Researcher: A phenylalanine stands out at the tail of archaeal elongation factor 1-beta, beside a row of beta strands. That is our target site, and the binder is a nanobody.

Target: MAQVIVTLSIMPSSPDDDLDAIEESAKEKIKAFDGELAKSERKPVAFGLKSIELIFTMDEKKGSTDELESEISQIENVNSVSVTDVRRMFG

Starting nanobody: EVQLQASGGGLVQAGGSLRLSCAASRSLDDFLVMGWYRQAPGKQRELVASILGAGAIKYPDSVKGRFAISRDNAENTVYLQMNSLKPEDTAVYYCNTITDDGRDFWGQGTQVTVSS

Co-folded model of the target and the binder:
Amino acid sequence: MAQVIVTLSIMPSSPDDDLDAIEESAKEKIKAFDGELAKSERKPVAFGLKSIELIFTMDEKKGSTDELESEISQIENVNSVSVTDVRRMFG
Amino acid sequence: EVQLQASGGGLVQAGGSLRLSCAASRSLDDFLVMGWYRQAPGKQRELVASILGAGAIKYPDSVKGRFAISRDNAENTVYLQMNSLKPEDTAVYYCNTITDDGRDFWGQGTQVTVSS
């Protein structure tokens, strides 16, 4: 049963947005997608803006993350979502 | 660089218990995944238990309900409690971690032998 580790980068719309709310909503979408969160981080980007990085595992057979990315992009105050890394969990 | 030191293996009768320990040279907060694997002679290495940095735990059906993974962040140590051991659990057990940057690290393994 092969697992992959996926890194999502979520850009909020402004430096003033509630990052906790965005992060919590995104985590719920990951869980509904049958993903399991491994780690979350905030990374400074520019001018007070921080991205939210969510690293999660999923079954390789699930295939594409396109639906998950679309759902997260629709969360209030999210400007963009991208997958920045995908790798196999075991090796 | 991460160093993992596995210990706690030994000889035990069927139905018995053992607790394996995996001491890490670095904070467990640096790890995305911590896991235990085993390999019996002539077989492929297989996952026995994993715990993600955020706490989610997985077990294969072969050990579910009998084995429990846990961690102690203060001691930088991951544990595998193995109960109701069977002869088919005989293997070398390895701990493994994947760090934030995606690199794999493995311990040297500890032998578990379950006699009938």

How do they meet?

Modeller: The nanobody's framework residues Y37 and L47 rest on that phenylalanine, the target's F90. CDR2 pairs with the strand carrying A38, while CDR1 and CDR3 flank K39. Every structure and binding outcome here is computed, not measured. Numbering runs sequentially along each chain, without an antibody scheme. Substitutions are always in the nanobody, and the contacts we name are on the target.

Researcher: A56 in CDR2 touches E36, and D101 in CDR3 hydrogen-bonds to R87 through backbone. What about A56→I with D101→E?

Modeller: The pair is expected to reduce affinity. No reliable pose emerges, so neither substitution can be singled out.

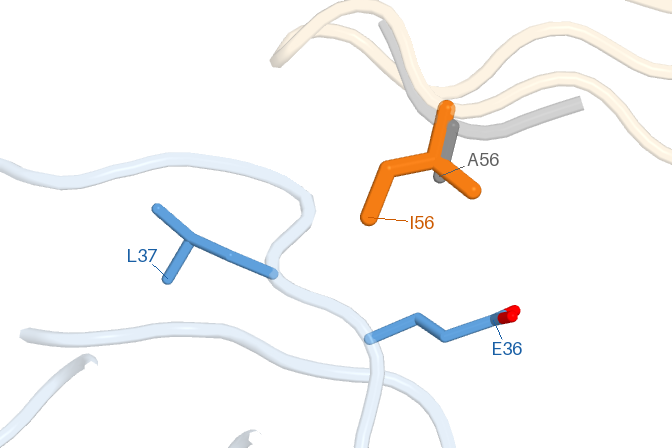
A56→I near the target's E36 and L37, with the old side chain gray, the new one orange and target residues blue. In every panel, a dashed line is a polar contact in that particular model; the text goes by what most predictions agree on, which may be fewer bonds.

Researcher: G53 in CDR2 makes a backbone hydrogen bond with A38. And G53→F?

Modeller: This mutant is predicted to bind better and becomes the running best. The ring lies against K39, probably covering the lysine's hydrocarbon stem as glycine cannot, although the backbone bond no longer appears.

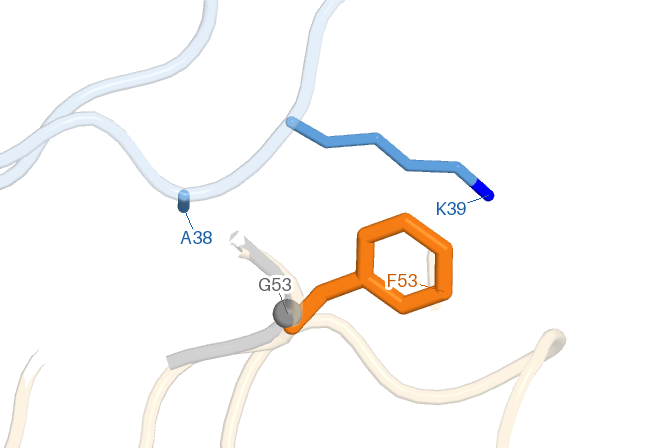
G53→F beside the target's A38 and K39.

Researcher: In CDR1, D29 has a backbone hydrogen bond to K39, and L32 contacts K39 and I55. What do D29→N and L32→H do?

Modeller: They are expected to reduce affinity sharply. N29 retains the bond, but H32 reaches only I55. A polar ring may suit that greasy spot poorly, or the lost negative charge near K39 may matter.

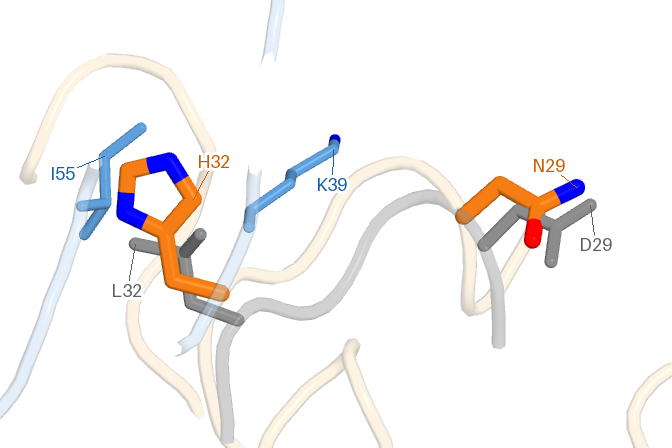
L32→H and D29→N with the target's K39 and I55.

Researcher: A54 in CDR2 touches L37 and A38, pairing backbones with A38. I98 in CDR3 sits against I5 and M89. How about A54→G with I98→W?

Modeller: Predicted binding is far worse, with no trustworthy pose. Glycine could loosen the strand pairing, or tryptophan could crowd the hydrophobic patch.

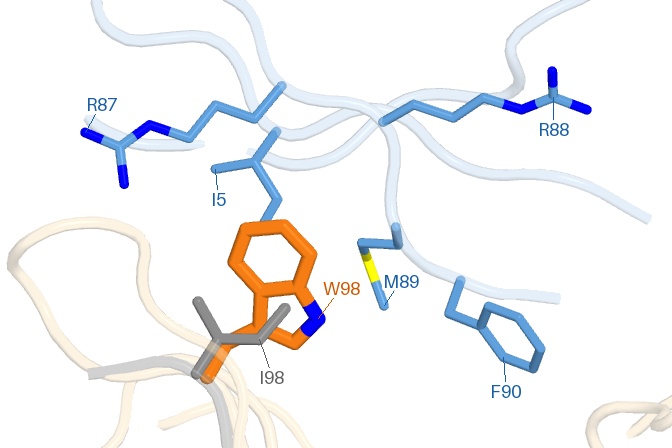
I98→W among the target's I5 and R87 through F90.

Researcher: And A54→T alone, at that same contact with L37 and A38?

Modeller: It is predicted to bind worse. Threonine keeps those contacts and adds a hydrogen bond to L37's backbone, while the nanobody's G102 gains a backbone bond to R87. The contacts do not explain the loss.

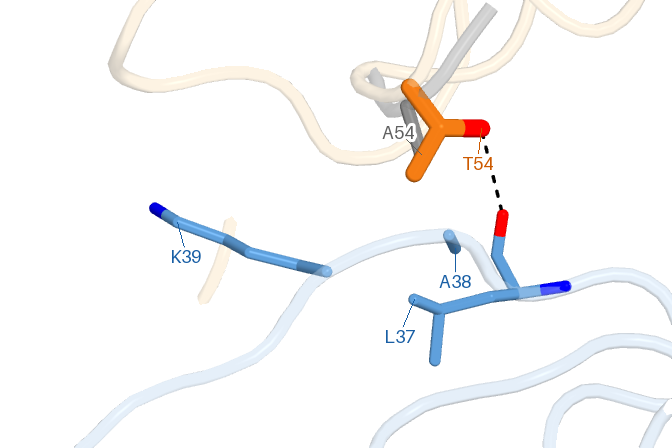
A54→T alongside the target's L37, A38 and K39.

Researcher: In CDR3, G102 only grazes R87 in the running best, and D104 only grazes F90. What about G102→R and D104→Y?

Modeller: Together they are expected to enhance affinity greatly, and both carry forward. R102 hydrogen-bonds to T7, lies against I55 and R87, and makes a backbone bond to R87. Y104 contacts R87 and G91 and hydrogen-bonds to R88's backbone. Long side chains with polar tips apparently fill unused surface, outweighing the repulsion between the two arginines.

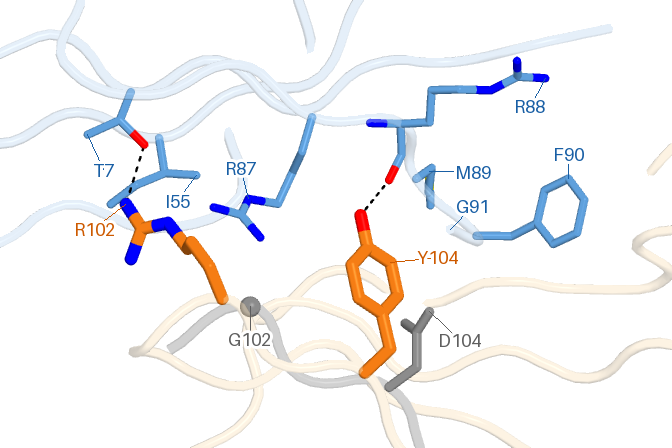
G102→R and D104→Y with the target's T7, I55 and R87 through G91.

Researcher: D100 in CDR3 forms a salt bridge with K39, close to the like-charged E41. Suppose D100→G joins Y104→F, at that contact with R87, R88 and G91?

Modeller: Affinity is expected to fall. G100 makes no lasting contact, and F104 merely brushes R88, M89 and F90. The salt bridge and the hydrogen bond vanish together, so either could be responsible.

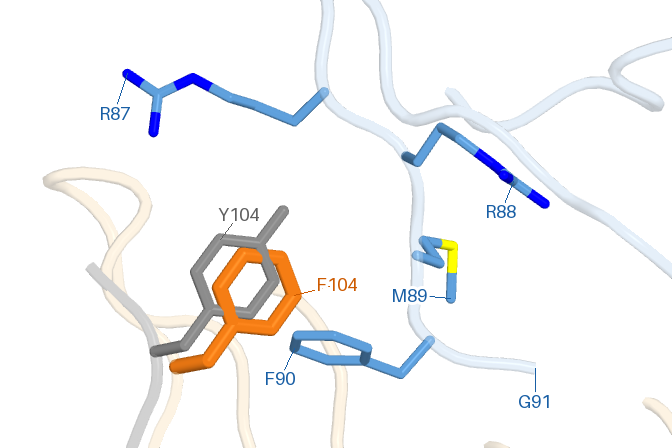
Y104→F beside the target's R87 through G91.

Researcher: What of A54→D, against A38, with R102→W, against T7, I55 and R87?

Modeller: That mutant is predicted to bind much worse. D54 keeps the strand pairing. W102 reaches I5, I55 and R87 but loses the T7 bond, and Y104 leaves R87, while the nanobody's K58 picks up E36. Extra hydrophobic contact seems not to compensate, though an aspartate near the target's acidic E36 could also hurt.

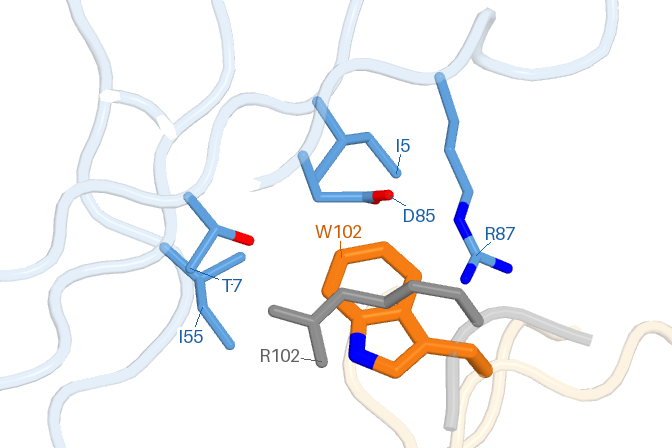
R102→W among the target's I5, T7, I55, D85 and R87.

Researcher: F53 lies against K39. What does F53→Y do?

Modeller: Predicted affinity is about unchanged, so F53 stays. Tyrosine covers K39 too, and its hydroxyl finds no evident partner.

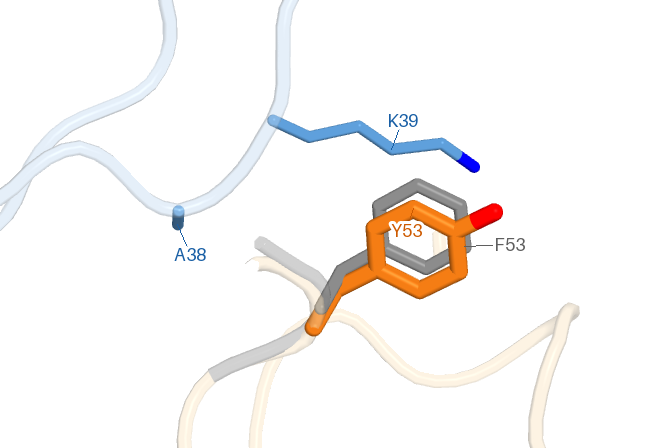
F53→Y beside the target's A38 and K39.

Researcher: And A56→H, where alanine touches E36?

Modeller: It is predicted to bind about as well, and A56 stays. Histidine adds a hydrogen bond to E36, which may do little more than replace bonds to water.

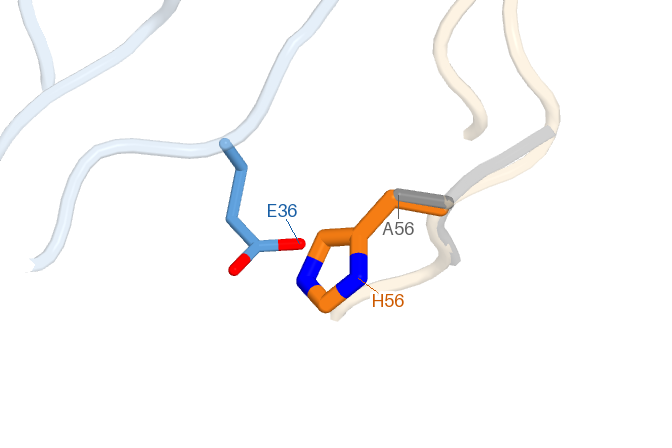
A56→H next to the target's E36.

Researcher: L32 contacts K39 and I55, and D100 pairs its charge with K39. How do L32→R and D100→V fare?

Modeller: They are expected to reduce affinity greatly, and the pose is uncertain. Adding a positive charge and removing a negative one beside K39 is a plausible cause.

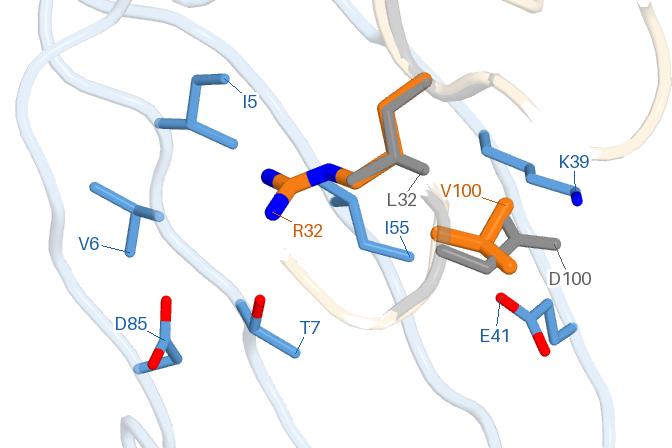
L32→R and D100→V laid onto the earlier design's pose, near target residues including K39, E41 and I55.

Researcher: R102 spans T7, I55 and R87. What about R102→N alone?

Modeller: The prediction is much worse binding. Asparagine keeps the R87 contact and backbone bond but loses T7 and I55. Arginine's reach therefore seems worth more than relief from charge repulsion.

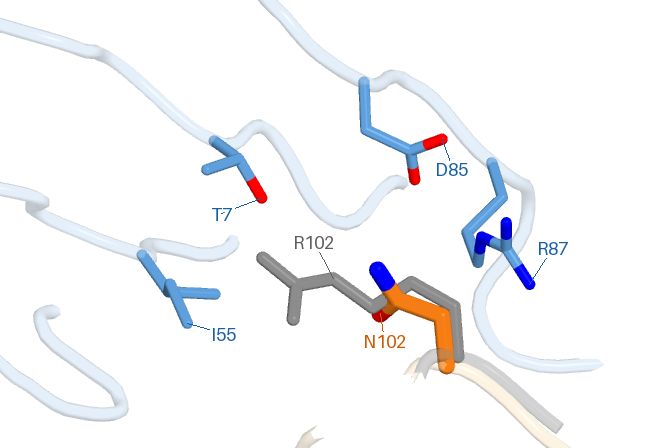
R102→N with the target's T7, I55, D85 and R87.

Researcher: S50 in CDR2 lightly touches M89, and Y104 bonds to R88's backbone. What happens with S50→G and Y104→F?

Modeller: A large drop in affinity is expected. G50 has no steady partner, and F104 rests on M89, F90 and G91 without the hydrogen bond. That again suggests the hydroxyl matters, though glycine may also destabilize CDR2.

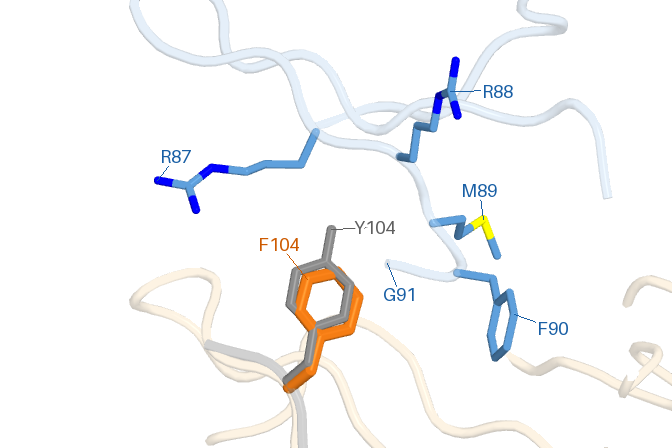
Y104→F against the target's R87 through G91.

Researcher: Take A54→V, at the A38 pairing, with I98→W, at I5 and M89.

Modeller: This mutant is predicted to bind far worse and has no dependable pose. Both mutants carrying W98 behave this way, hinting at crowding, but both also alter position 54.

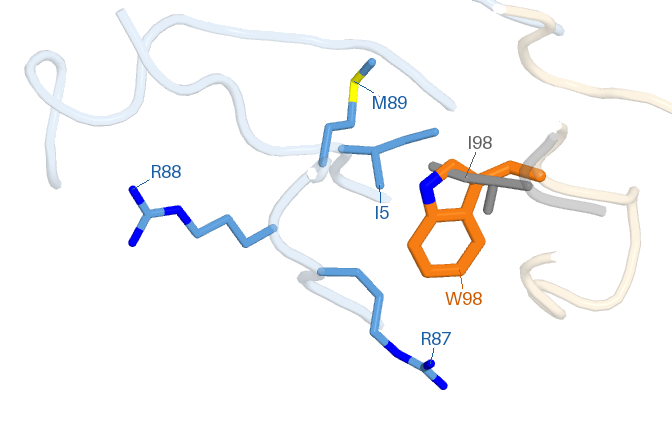
I98→W near the target's I5, R87, R88 and M89.

Researcher: L52 in CDR2 contacts E36, A38 and T57. What about L52→I with L32→P, at K39 and I55?

Modeller: Expected affinity falls steeply, and the placement is unreliable. Proline might distort CDR1, or isoleucine's branching might fit poorly at 52.

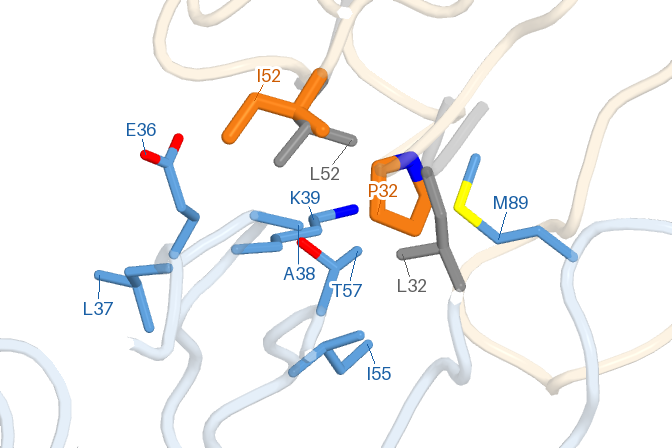
L52→I and L32→P with target residues including E36, A38, K39, I55 and T57.

Researcher: And L32→I with F53→Y, where both old residues touch K39 and the leucine also touches I55?

Modeller: The pair is expected to enhance affinity and becomes the running best. I32 keeps only I55, while Y53 covers K39 and regains the backbone bond with A38. Since F53→Y alone is neutral, the gain probably comes from isoleucine or from the two fitting together.

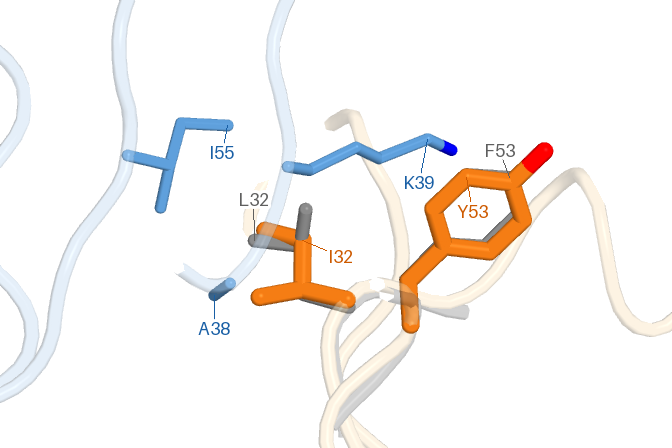
L32→I and F53→Y with the target's A38, K39 and I55.

Researcher: D29 has its backbone bond to K39, and Y104 now touches R87, F90 and G91 while bonding to R88. What about D29→Y with Y104→L?

Modeller: It is predicted to bind worse. Y29 preserves the backbone bond, but L104 only skims F90. Losing tyrosine's broad contact and hydrogen bond likely outweighs R102 no longer sitting close to R87's charge, though D29's charge is lost too.

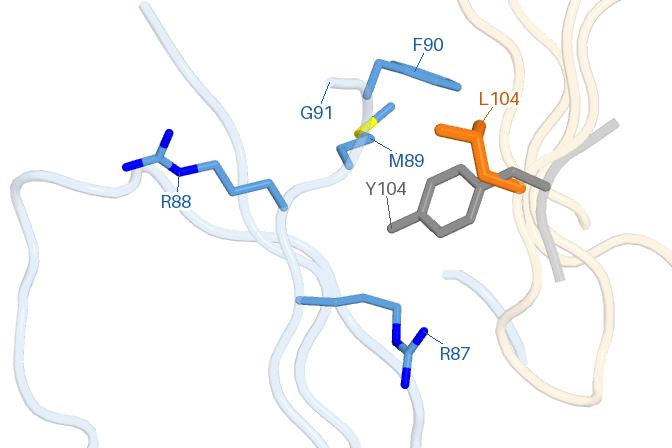
Y104→L beside the target's R87 through G91.

Researcher: Y53 covers K39 and pairs with A38. What does Y53→P do?

Modeller: It is expected to reduce affinity severely. Proline touches A38 and K39, and I32 gains I5, but the backbone bond disappears. Phenylalanine manages without that bond, so the lost ring or proline's backbone constraint probably matters too.

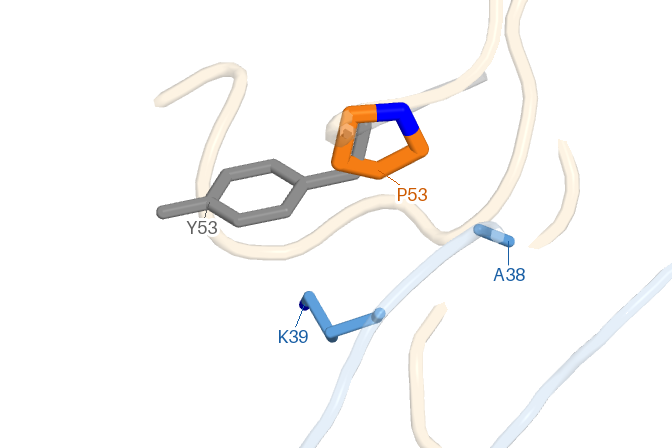
Y53→P beside the target's A38 and K39.

Researcher: And L52→E, where leucine lies across E36, A38 and T57?

Modeller: Predicted binding is far worse. Glutamate keeps A38 but loses T57 and sits near E36, probably repelling it. A54 also loses L37, and a new hydrogen bond from the nanobody's K58 to Q3 does not make up the difference.

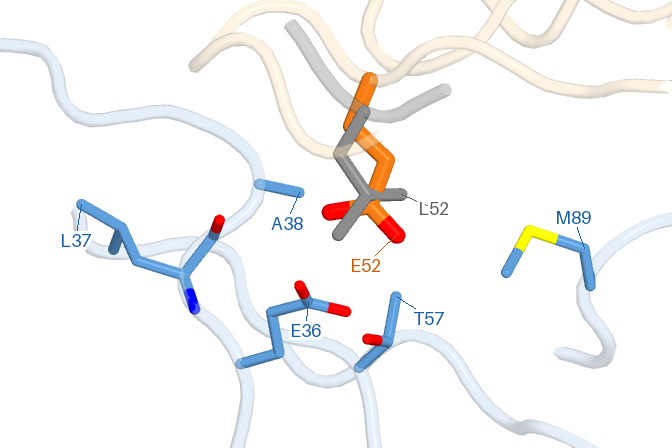
L52→E among the target's E36, L37, A38, T57 and M89.

Researcher: Which design is best overall?

Modeller: The one carrying L32→I, G53→Y, G102→R and D104→Y. It is predicted to bind far better than the start, with a confidently modelled interface.

Final nanobody: EVQLQASGGGLVQAGGSLRLSCAASRSLDDFIVMGWYRQAPGKQRELVASILYAGAIKYPDSVKGRFAISRDNAENTVYLQMNSLKPEDTAVYYCNTITDDRRYFWGQGTQVTVSS

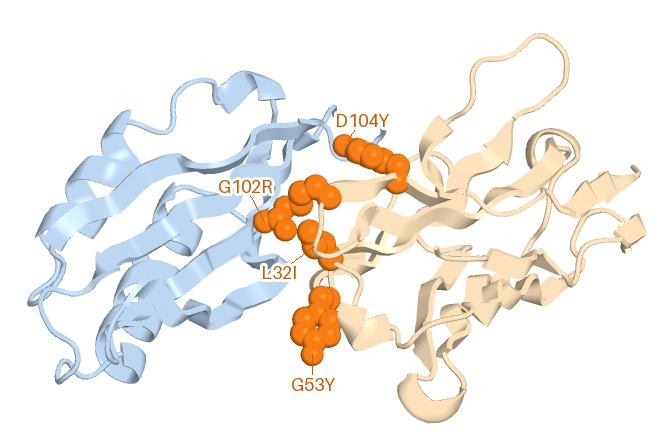
The final complex, with the target pale blue, the nanobody pale orange and side chains that differ from the start as orange spheres.

Researcher: What does this target want from a binder?

Modeller: The predictions favor backbone pairing with the target's A38, supported by leucine at nanobody position 52, an aromatic ring at 53 over K39, and alanine at 54. They favor aliphatic side chains at 32 and 98, against the target's I55 and M89, and retain aspartate at 100 opposite K39. Arginine at 102 reaches T7 and I55, while tyrosine at 104 bonds to R88's backbone and joins the framework's Y37, R45 and W106 around the target's F90.

They disfavor an acid at 52, proline at 53, threonine at 54 and asparagine at 102. Tryptophan at 98, a positive charge at 32 and losing the hydroxyl at 104 also look unfavorable, though that evidence comes only from paired substitutions.